Scientist: What is the target?

Colleague: It is the EIIA component of the ascorbate-specific PTS, a bacterial phosphotransferase system for ascorbate uptake. The structures and binding effects we discuss are all computed, and none is a laboratory measurement.

Scientist: We start from a 70-residue minibinder.

The target sequence is: MLSTYLENTIQLKETVSNWEESIRIAAKPLLNHGNINESYIQDMIGNVHEFGSYIVIIPGVAMPHAQNKGGVNANGVSLLKLEEPVVYPEEKAVTVIIVLAATDSDGHLDLIADLSSVLGDEEIKNSLEQATSKDDILSLIRRAE

The starting binder is: NLVPKALAYIIMIQIAANMIGKVPYKARRELYDLRRQIREENIPEEDRREVLRRVEREIRRVERVIRAQQ

In silico complex, binder last:
């Protein structure tokens, strides 16, 4: 369940310095828990440099991800919520960064299904953008499950 | 394994598909926009074919939902 993946990986911050830092900060709980190593973070950032802001999947929300080249040890999801937007390439403003790590393609698809239910519900998405605590965010995720 | 950009399209398709039940006309518009973008995207043809298969399935679904409301 998505809420289980997010239980200890939600962070709230007022600002971040830039989009690369937003990815590093968002990924840090997954790095600390051993779900990913540093090379996965470097791969996610490199993908944005190479391909642009393809990971801004709806206005305000980025979902950094990369292929597992050995940098993902266990499936994981993390969420960083910002009070002030960070600007991604192509002038895309982002306040929610959701890092997606899966050991294989099937794990990606399962996590995507759960996340898509949250982001495809306009009321839940709007409440997520206004959330001010970890518990509020977890409650919203649990409602979409 | 899908390239990361193709995976991003799958995410966007599934988000739009989850809208079909509540806002089917908006979902239809977004699914057709995604299909157009996928056709023009610089991704491997194998990945494009898979992503197109997914968006076309959801287009058929939203069209059935809209027809049933008429």

Where does it sit?

Colleague: Mainly its first helix lies across a site made of helices and loops. The target offers aromatic F51 and Y54, hydrophobic I57, I58, M63, L109 and I112, polar H65, Q67 and S116, and an acidic edge at D121 and E122. Each step mutates the best design so far and is compared with it.

Scientist: The first step is K5→R/M19→F. Binder K5 rests against target F51 and Y54, and M19 against target G120. What happens?

Colleague: The pair is predicted to weaken binding greatly. No reliable pose emerges, so neither mutation can be singled out.

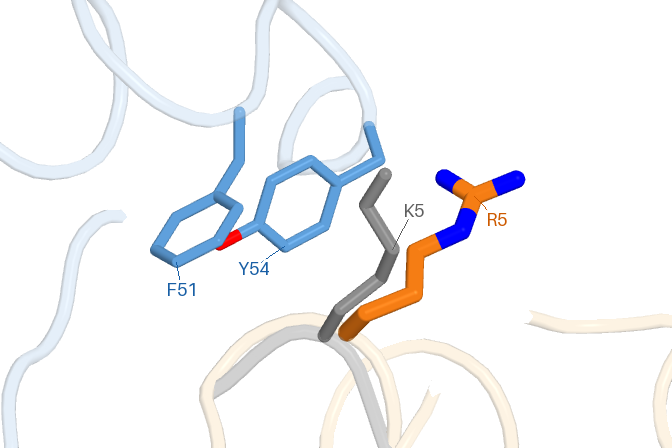
K5→R beside target F51 and Y54, with the old side chain gray, the new one orange and target residues blue. The close-ups each come from a single predicted structure, whose polar contacts are dashed; a bond that most other predictions lack is treated as absent in the text.

Scientist: What about L2→N/I11→Y? Binder L2 makes a backbone hydrogen bond to target Q67, and I11 meets target I57, M63 and I112.

Colleague: That design is far less likely to bind, by the model, and its placement is uncertain too. Tyrosine may crowd that hydrophobic patch, but L2→N could also be responsible.

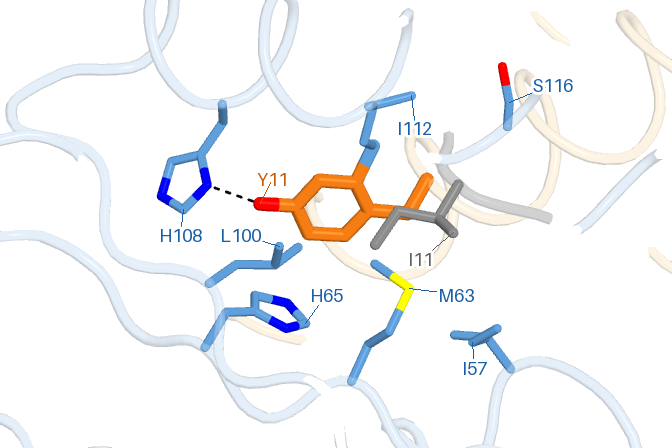
I11→Y among target residues including I57, M63 and I112.

Scientist: Next is V51→A, in the binder's third helix, where the valine has no lasting target contact.

Colleague: It is expected to enhance affinity, and we carry it forward. Alanine makes no steady contact either, and binder N1 loses its hydrogen bond to target S105, so the contacts don't explain the gain.

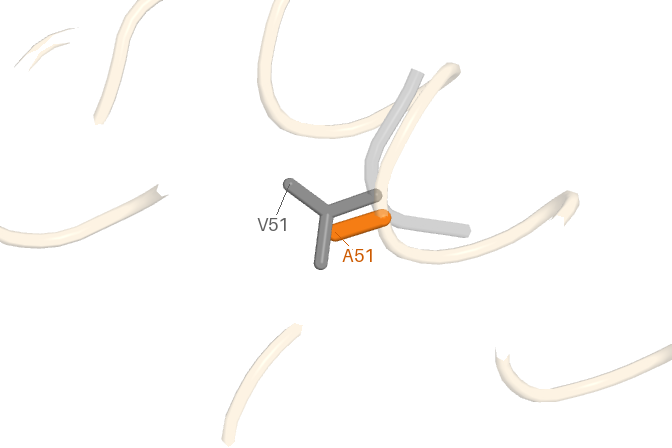
V51→A, with no target residue close enough to draw.

Scientist: And V3→T? That valine, in the binder's opening loop, only grazes target Q67.

Colleague: This is predicted to strengthen binding, so T3 joins A51 in the best design so far. It still just brushes Q67. A hydroxyl may suit a partly exposed position, though no new contact shows why.

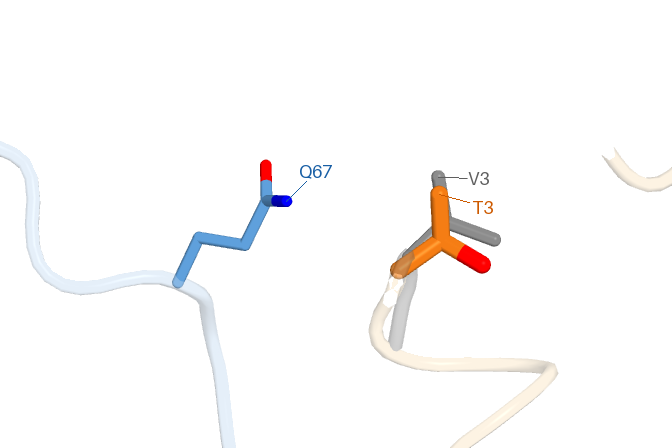
V3→T near target Q67.

Scientist: P4→E changes the start of the first helix. The proline lies against target Y54, A66 and Q67, and its backbone hydrogen-bonds to H65.

Colleague: Affinity is expected to fall sharply. Glutamate keeps those packing partners, adds target N47 and bonds to the backbone of Q67, but the H65 bond goes. Proline's rigid ring may help set the helix start against this loop.

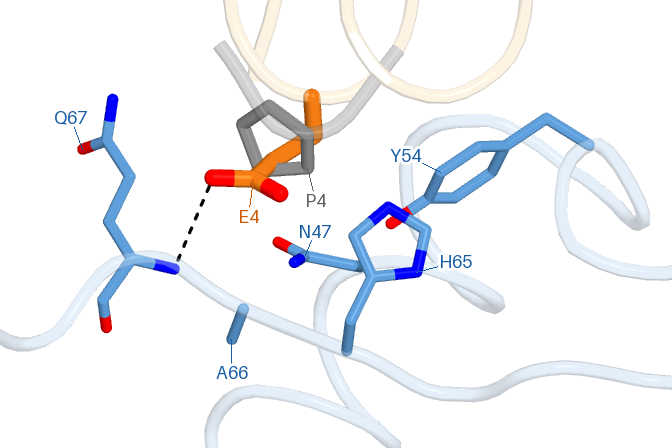
P4→E with target N47, Y54, H65, A66 and Q67.

Scientist: How does L7→A fare? The leucine sits against target H65, H108 and I112.

Colleague: The model makes binding much less likely. Alanine barely reaches H65. Binder I15 gains target I57, but P4 loses Q67 and binder Q14 loses S116. Leucine's nonpolar bulk probably fills a space that a methyl group cannot.

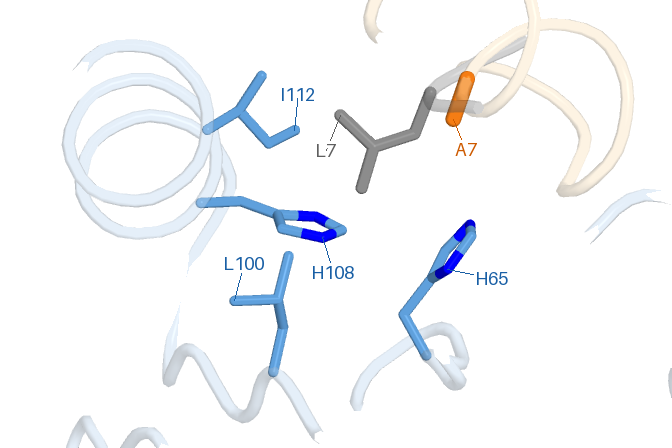
L7→A with target H65, L100, H108 and I112.

Scientist: In the binder's second helix, K26 forms a salt bridge with target E122. What does K26→I do?

Colleague: It is predicted to weaken binding substantially. Isoleucine has no stable contact, and binder K22's bridge to target D121 and Q14's contact with S116 also go. Gains from binder I10 to target L109 and binder N18 to S116 don't compensate. This acidic edge seems to favor a positive partner.

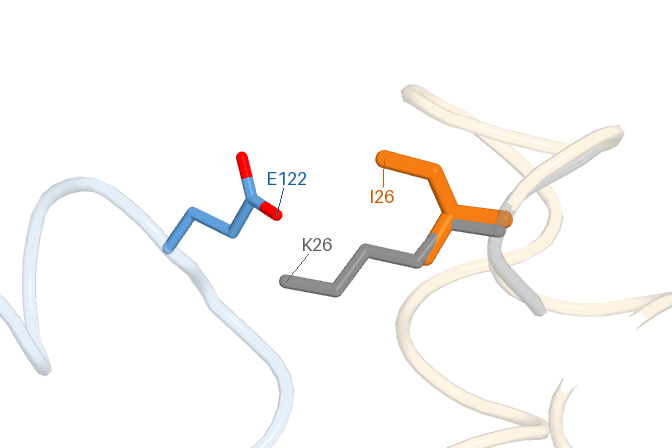
K26→I near target E122.

Scientist: Then M19→N, replacing the methionine that lies over target G120?

Colleague: It is expected to reduce affinity, although asparagine hydrogen-bonds to the backbone of G120. Glycine leaves a flat surface, and covering it with a flexible nonpolar chain may be worth more than a bond that competes with water.

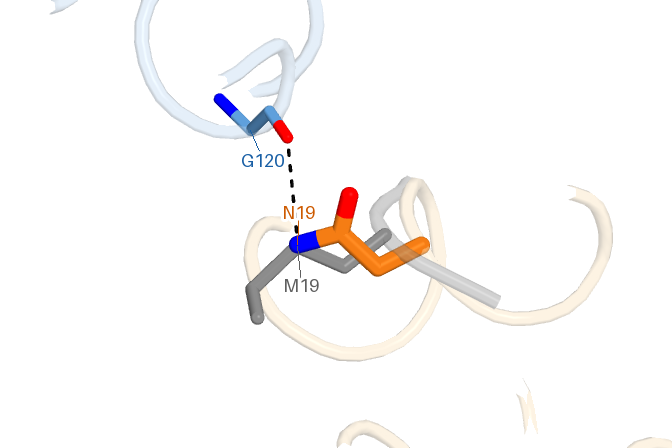
M19→N beside target G120.

Scientist: L7→Q/M19→Y combines the leucine on target H65, H108 and I112 with the methionine on G120.

Colleague: A large loss of binding is predicted. Q7 only skims target H65, Q67 and H108, and Q14 loses S116. Y19 still covers G120 and adds a hydrogen bond to target E122. Lost packing at position 7 would fit the alanine result, but the two effects aren't separated.

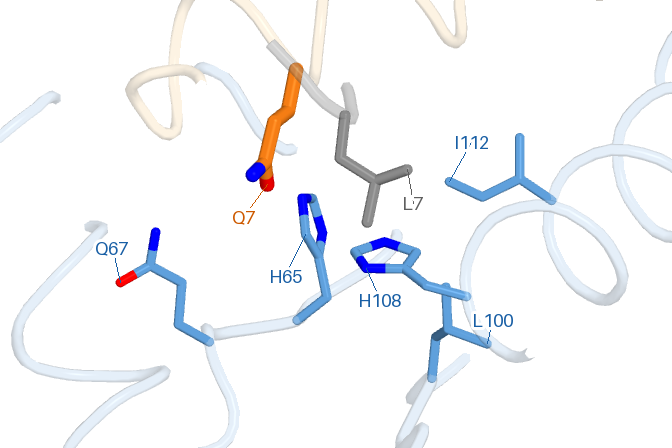
L7→Q with target residues including H65, Q67, H108 and I112.

Scientist: What about P4→L, in place of the proline that contacts target Y54, A66 and Q67 and bonds to H65?

Colleague: It is far less likely to bind, by the model. Leucine keeps the packing partners and adds N47, but lacks the H65 bond. Hydrophobicity alone apparently cannot replace proline.

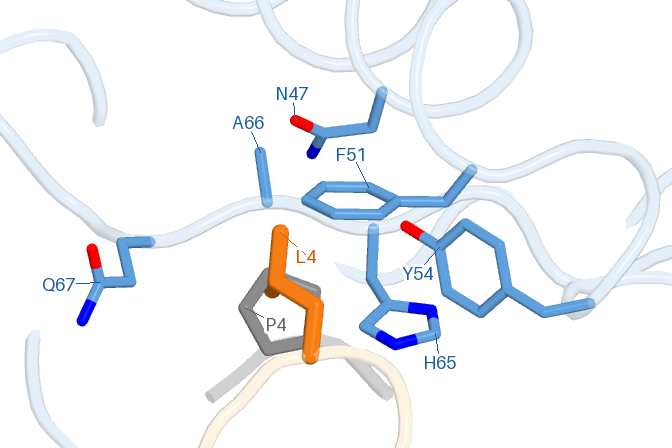
P4→L with target residues including N47, Y54, H65 and Q67.

Scientist: Now N1→Y/Q14→T. Binder N1 lightly touches target Q67 and S105, while Q14 leans on S116.

Colleague: Together they are expected to reduce affinity markedly. Both new residues keep similar contacts, but binder N18 loses its hydrogen bond to the backbone of S116. Threonine's branching may sit poorly in the helix, though Y1 could contribute.

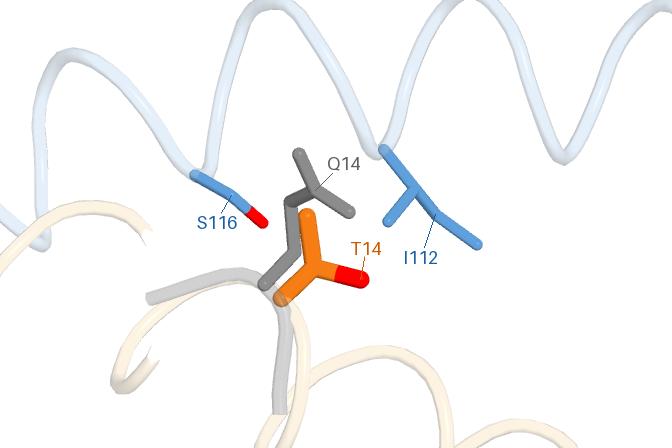
Q14→T with target I112 and S116.

Scientist: And P4→I, again starting from proline's contacts with target Y54, H65, A66 and Q67?

Colleague: Binding is predicted to be much weaker. Isoleucine meets target N47, F51, Y54 and H65 but leaves A66 and Q67, and Q14 loses S116. The backbone bond to H65 survives, so that bond alone isn't enough. Proline's shape likely matters.

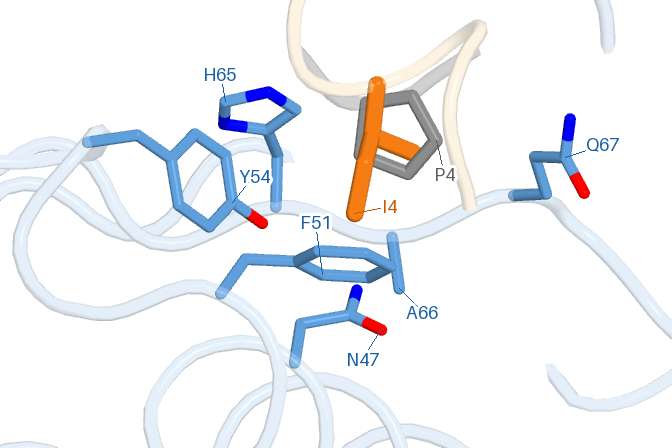
P4→I with target residues including N47, F51, Y54 and H65.

Scientist: K22→F replaces the binder lysine that pairs with target D121.

Colleague: The model rates binding as far less likely and cannot place the binder with confidence. A bulky aromatic ring may be ill suited to this charged edge, but there are no dependable contacts to check.

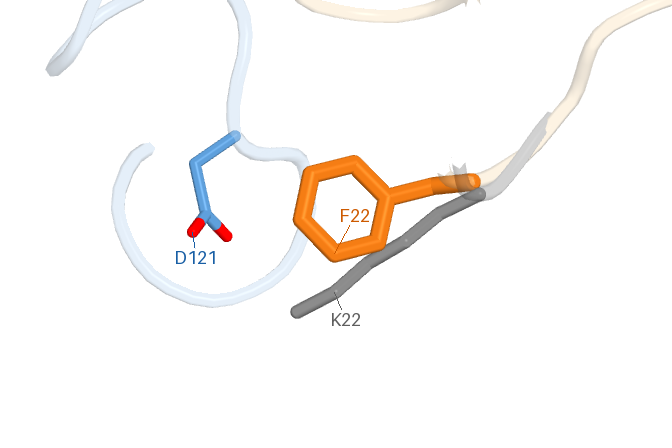
K22→F near target D121.

Scientist: What of N42→D, in a binder loop with no persistent target contact?

Colleague: Predicted binding is essentially unchanged, and we keep N42. Aspartate also stays off the target, which probably explains why the charge is tolerated.

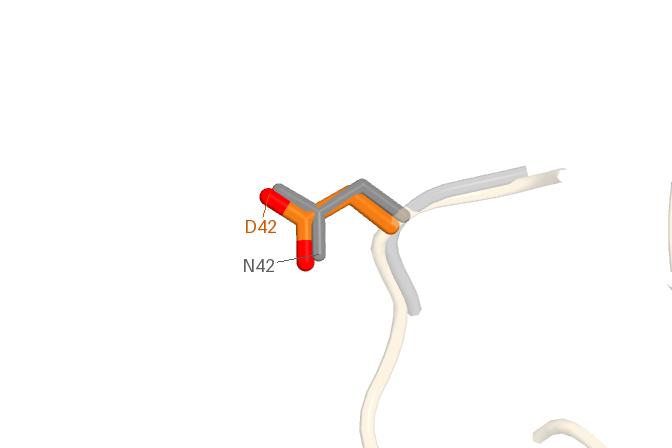
N42→D, with no target residue near enough to show.

Scientist: Next comes I11→A/Q14→N. The isoleucine contacts target I57, M63 and I112, and the glutamine contacts S116.

Colleague: The pair is predicted to strengthen binding, and both mutations enter the best design so far. A11 keeps M63 and I112, while N14 just grazes target I112, A113 and S116. Binder L2 and L7 gain target L109, and L2 adds a backbone hydrogen bond to S105. Shorter side chains may let the helix settle differently, but neither mutation can take the credit alone.

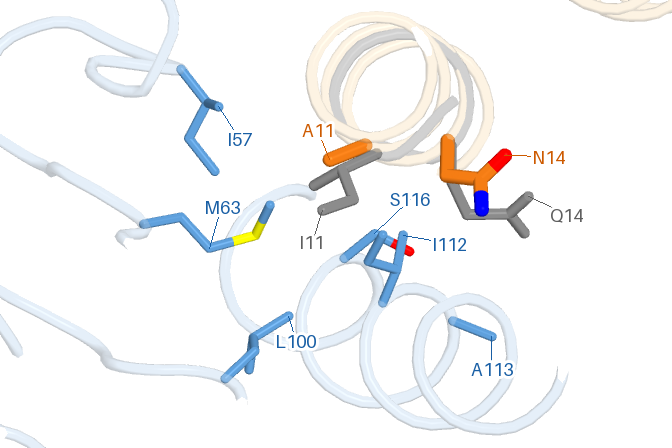
I11→A/Q14→N with target residues including I57, M63, I112 and S116.

Scientist: On that design, P4 touches target Y54 and Q67 and bonds to H65. How does P4→M do?

Colleague: Affinity is expected to drop. Methionine packs against Y54 and H65 and retains the backbone bond, but L2 loses its hydrogen bond to Q67 and N18 loses one to S116. As with the other replacements, proline's compact, rigid ring seems to be what is missed.

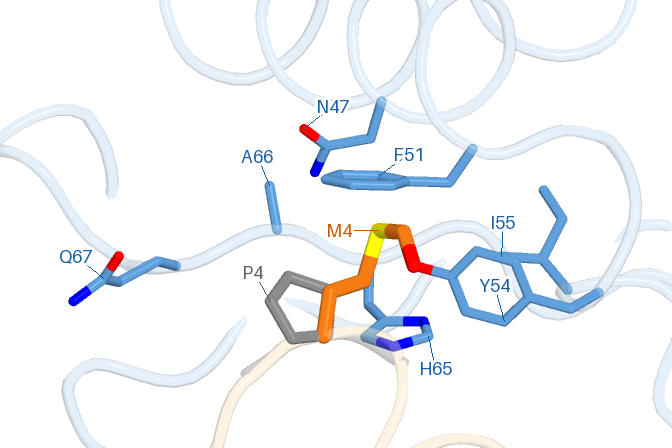
P4→M with target residues including Y54, H65 and Q67.

Scientist: Consider L7→H/I10→D. L7 now contacts target H65, H108, L109 and I112, and I10 contacts L109.

Colleague: These are predicted to weaken binding severely. The binder adopts a different pose, with H7 barely meeting target A113, S116 and S117, and D10 holding no steady contact. Making two hydrophobic contacts polar probably removes an anchor, though their shares are unknown.

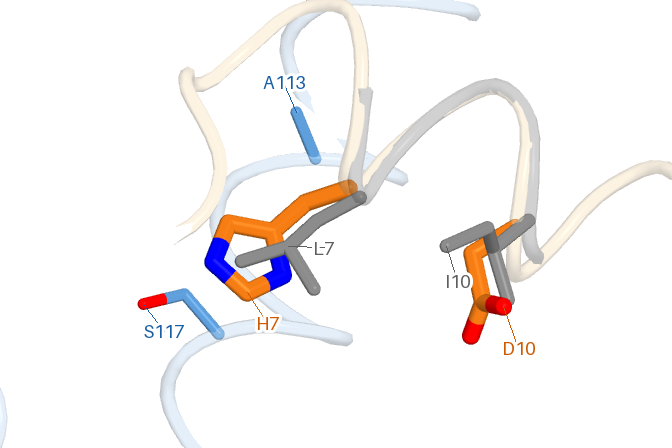
L7→H/I10→D with target A113 and S117, the old binder overlaid on the new pose.

Scientist: And M12→W, where the binder's methionine rests on target I57?

Colleague: That is much less likely to bind, by the model. Tryptophan keeps I57 and hydrogen-bonds to its backbone, and P4 gains A66. However, A11 loses M63 and I112, and I15 loses I57. The large ring may prop the helix away from the surface.

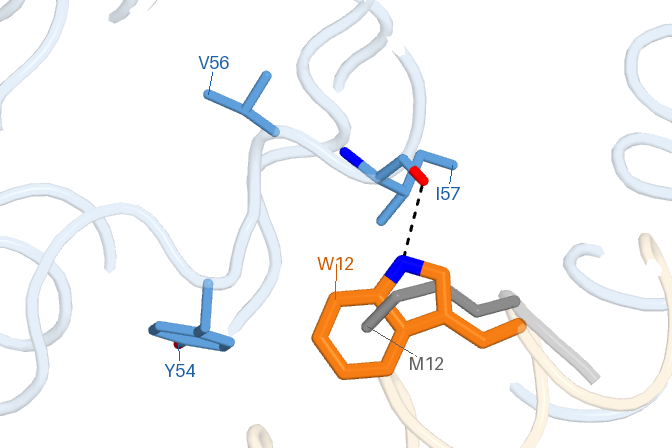
M12→W with target Y54, V56 and I57.

Scientist: What about K22→Q? In this design, the lysine only brushes target D121.

Colleague: Affinity is expected to stay about level, so K22 remains. Glutamine has no lasting contact, and P4 gains A66. The charge appears dispensable here. Phenylalanine may have been too bulky or nonpolar, though it was tried while the salt bridge was present.

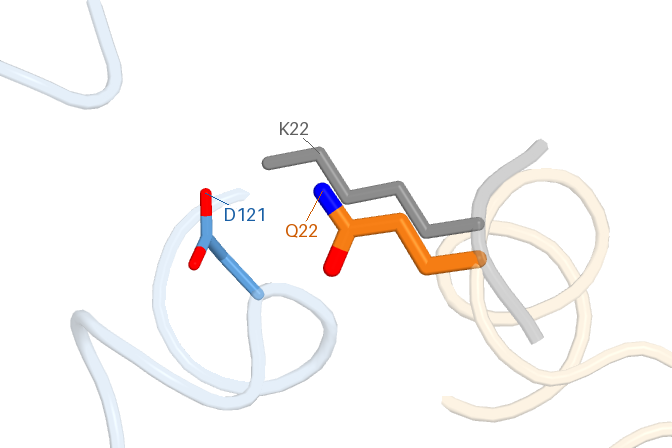
K22→Q near target D121.

Scientist: Which design is best overall?

Colleague: The one carrying V3→T/I11→A/Q14→N/V51→A. It is predicted to bind far more strongly than the start, with a confidently modelled interface.

Its sequence is: NLTPKALAYIAMINIAANMIGKVPYKARRELYDLRRQIREENIPEEDRREALRRVEREIRRVERVIRAQQ

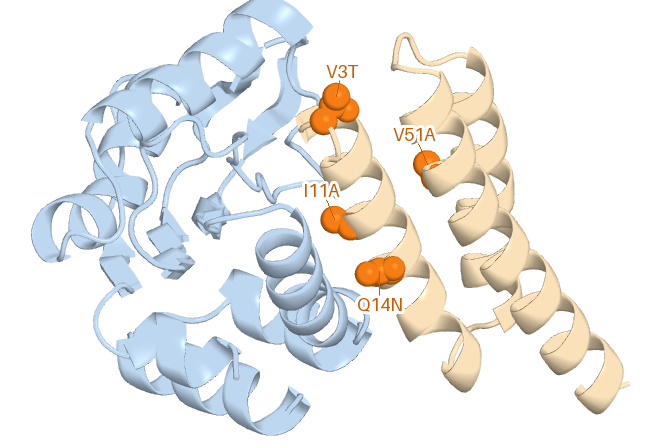
The final complex, with the target pale blue, the binder pale orange and side chains that differ from the start as orange spheres.

Scientist: So what does this target want from a binder?

Colleague: The predictions favor proline at binder position 4, by target Y54 and H65, and leucine at 7, against target H65, H108, L109 and I112. They favor methionine over tryptophan at 12, on target I57, methionine over asparagine at 19, on target G120, and lysine at 26, opposite target E122. The smaller A11 and N14 are favored as a pair, while T3 and A51 help for reasons the contacts leave open.

Binder L2, K5, A8, I10, I15 and N18 complete the modelled interface, mostly through packing and some hydrogen bonds, though none is varied alone. The predictions argue against replacing P4, shrinking L7 or making it polar, and putting large aromatic rings at 12 or 22. They also give little reason to add a hydrogen bond at the cost of close packing.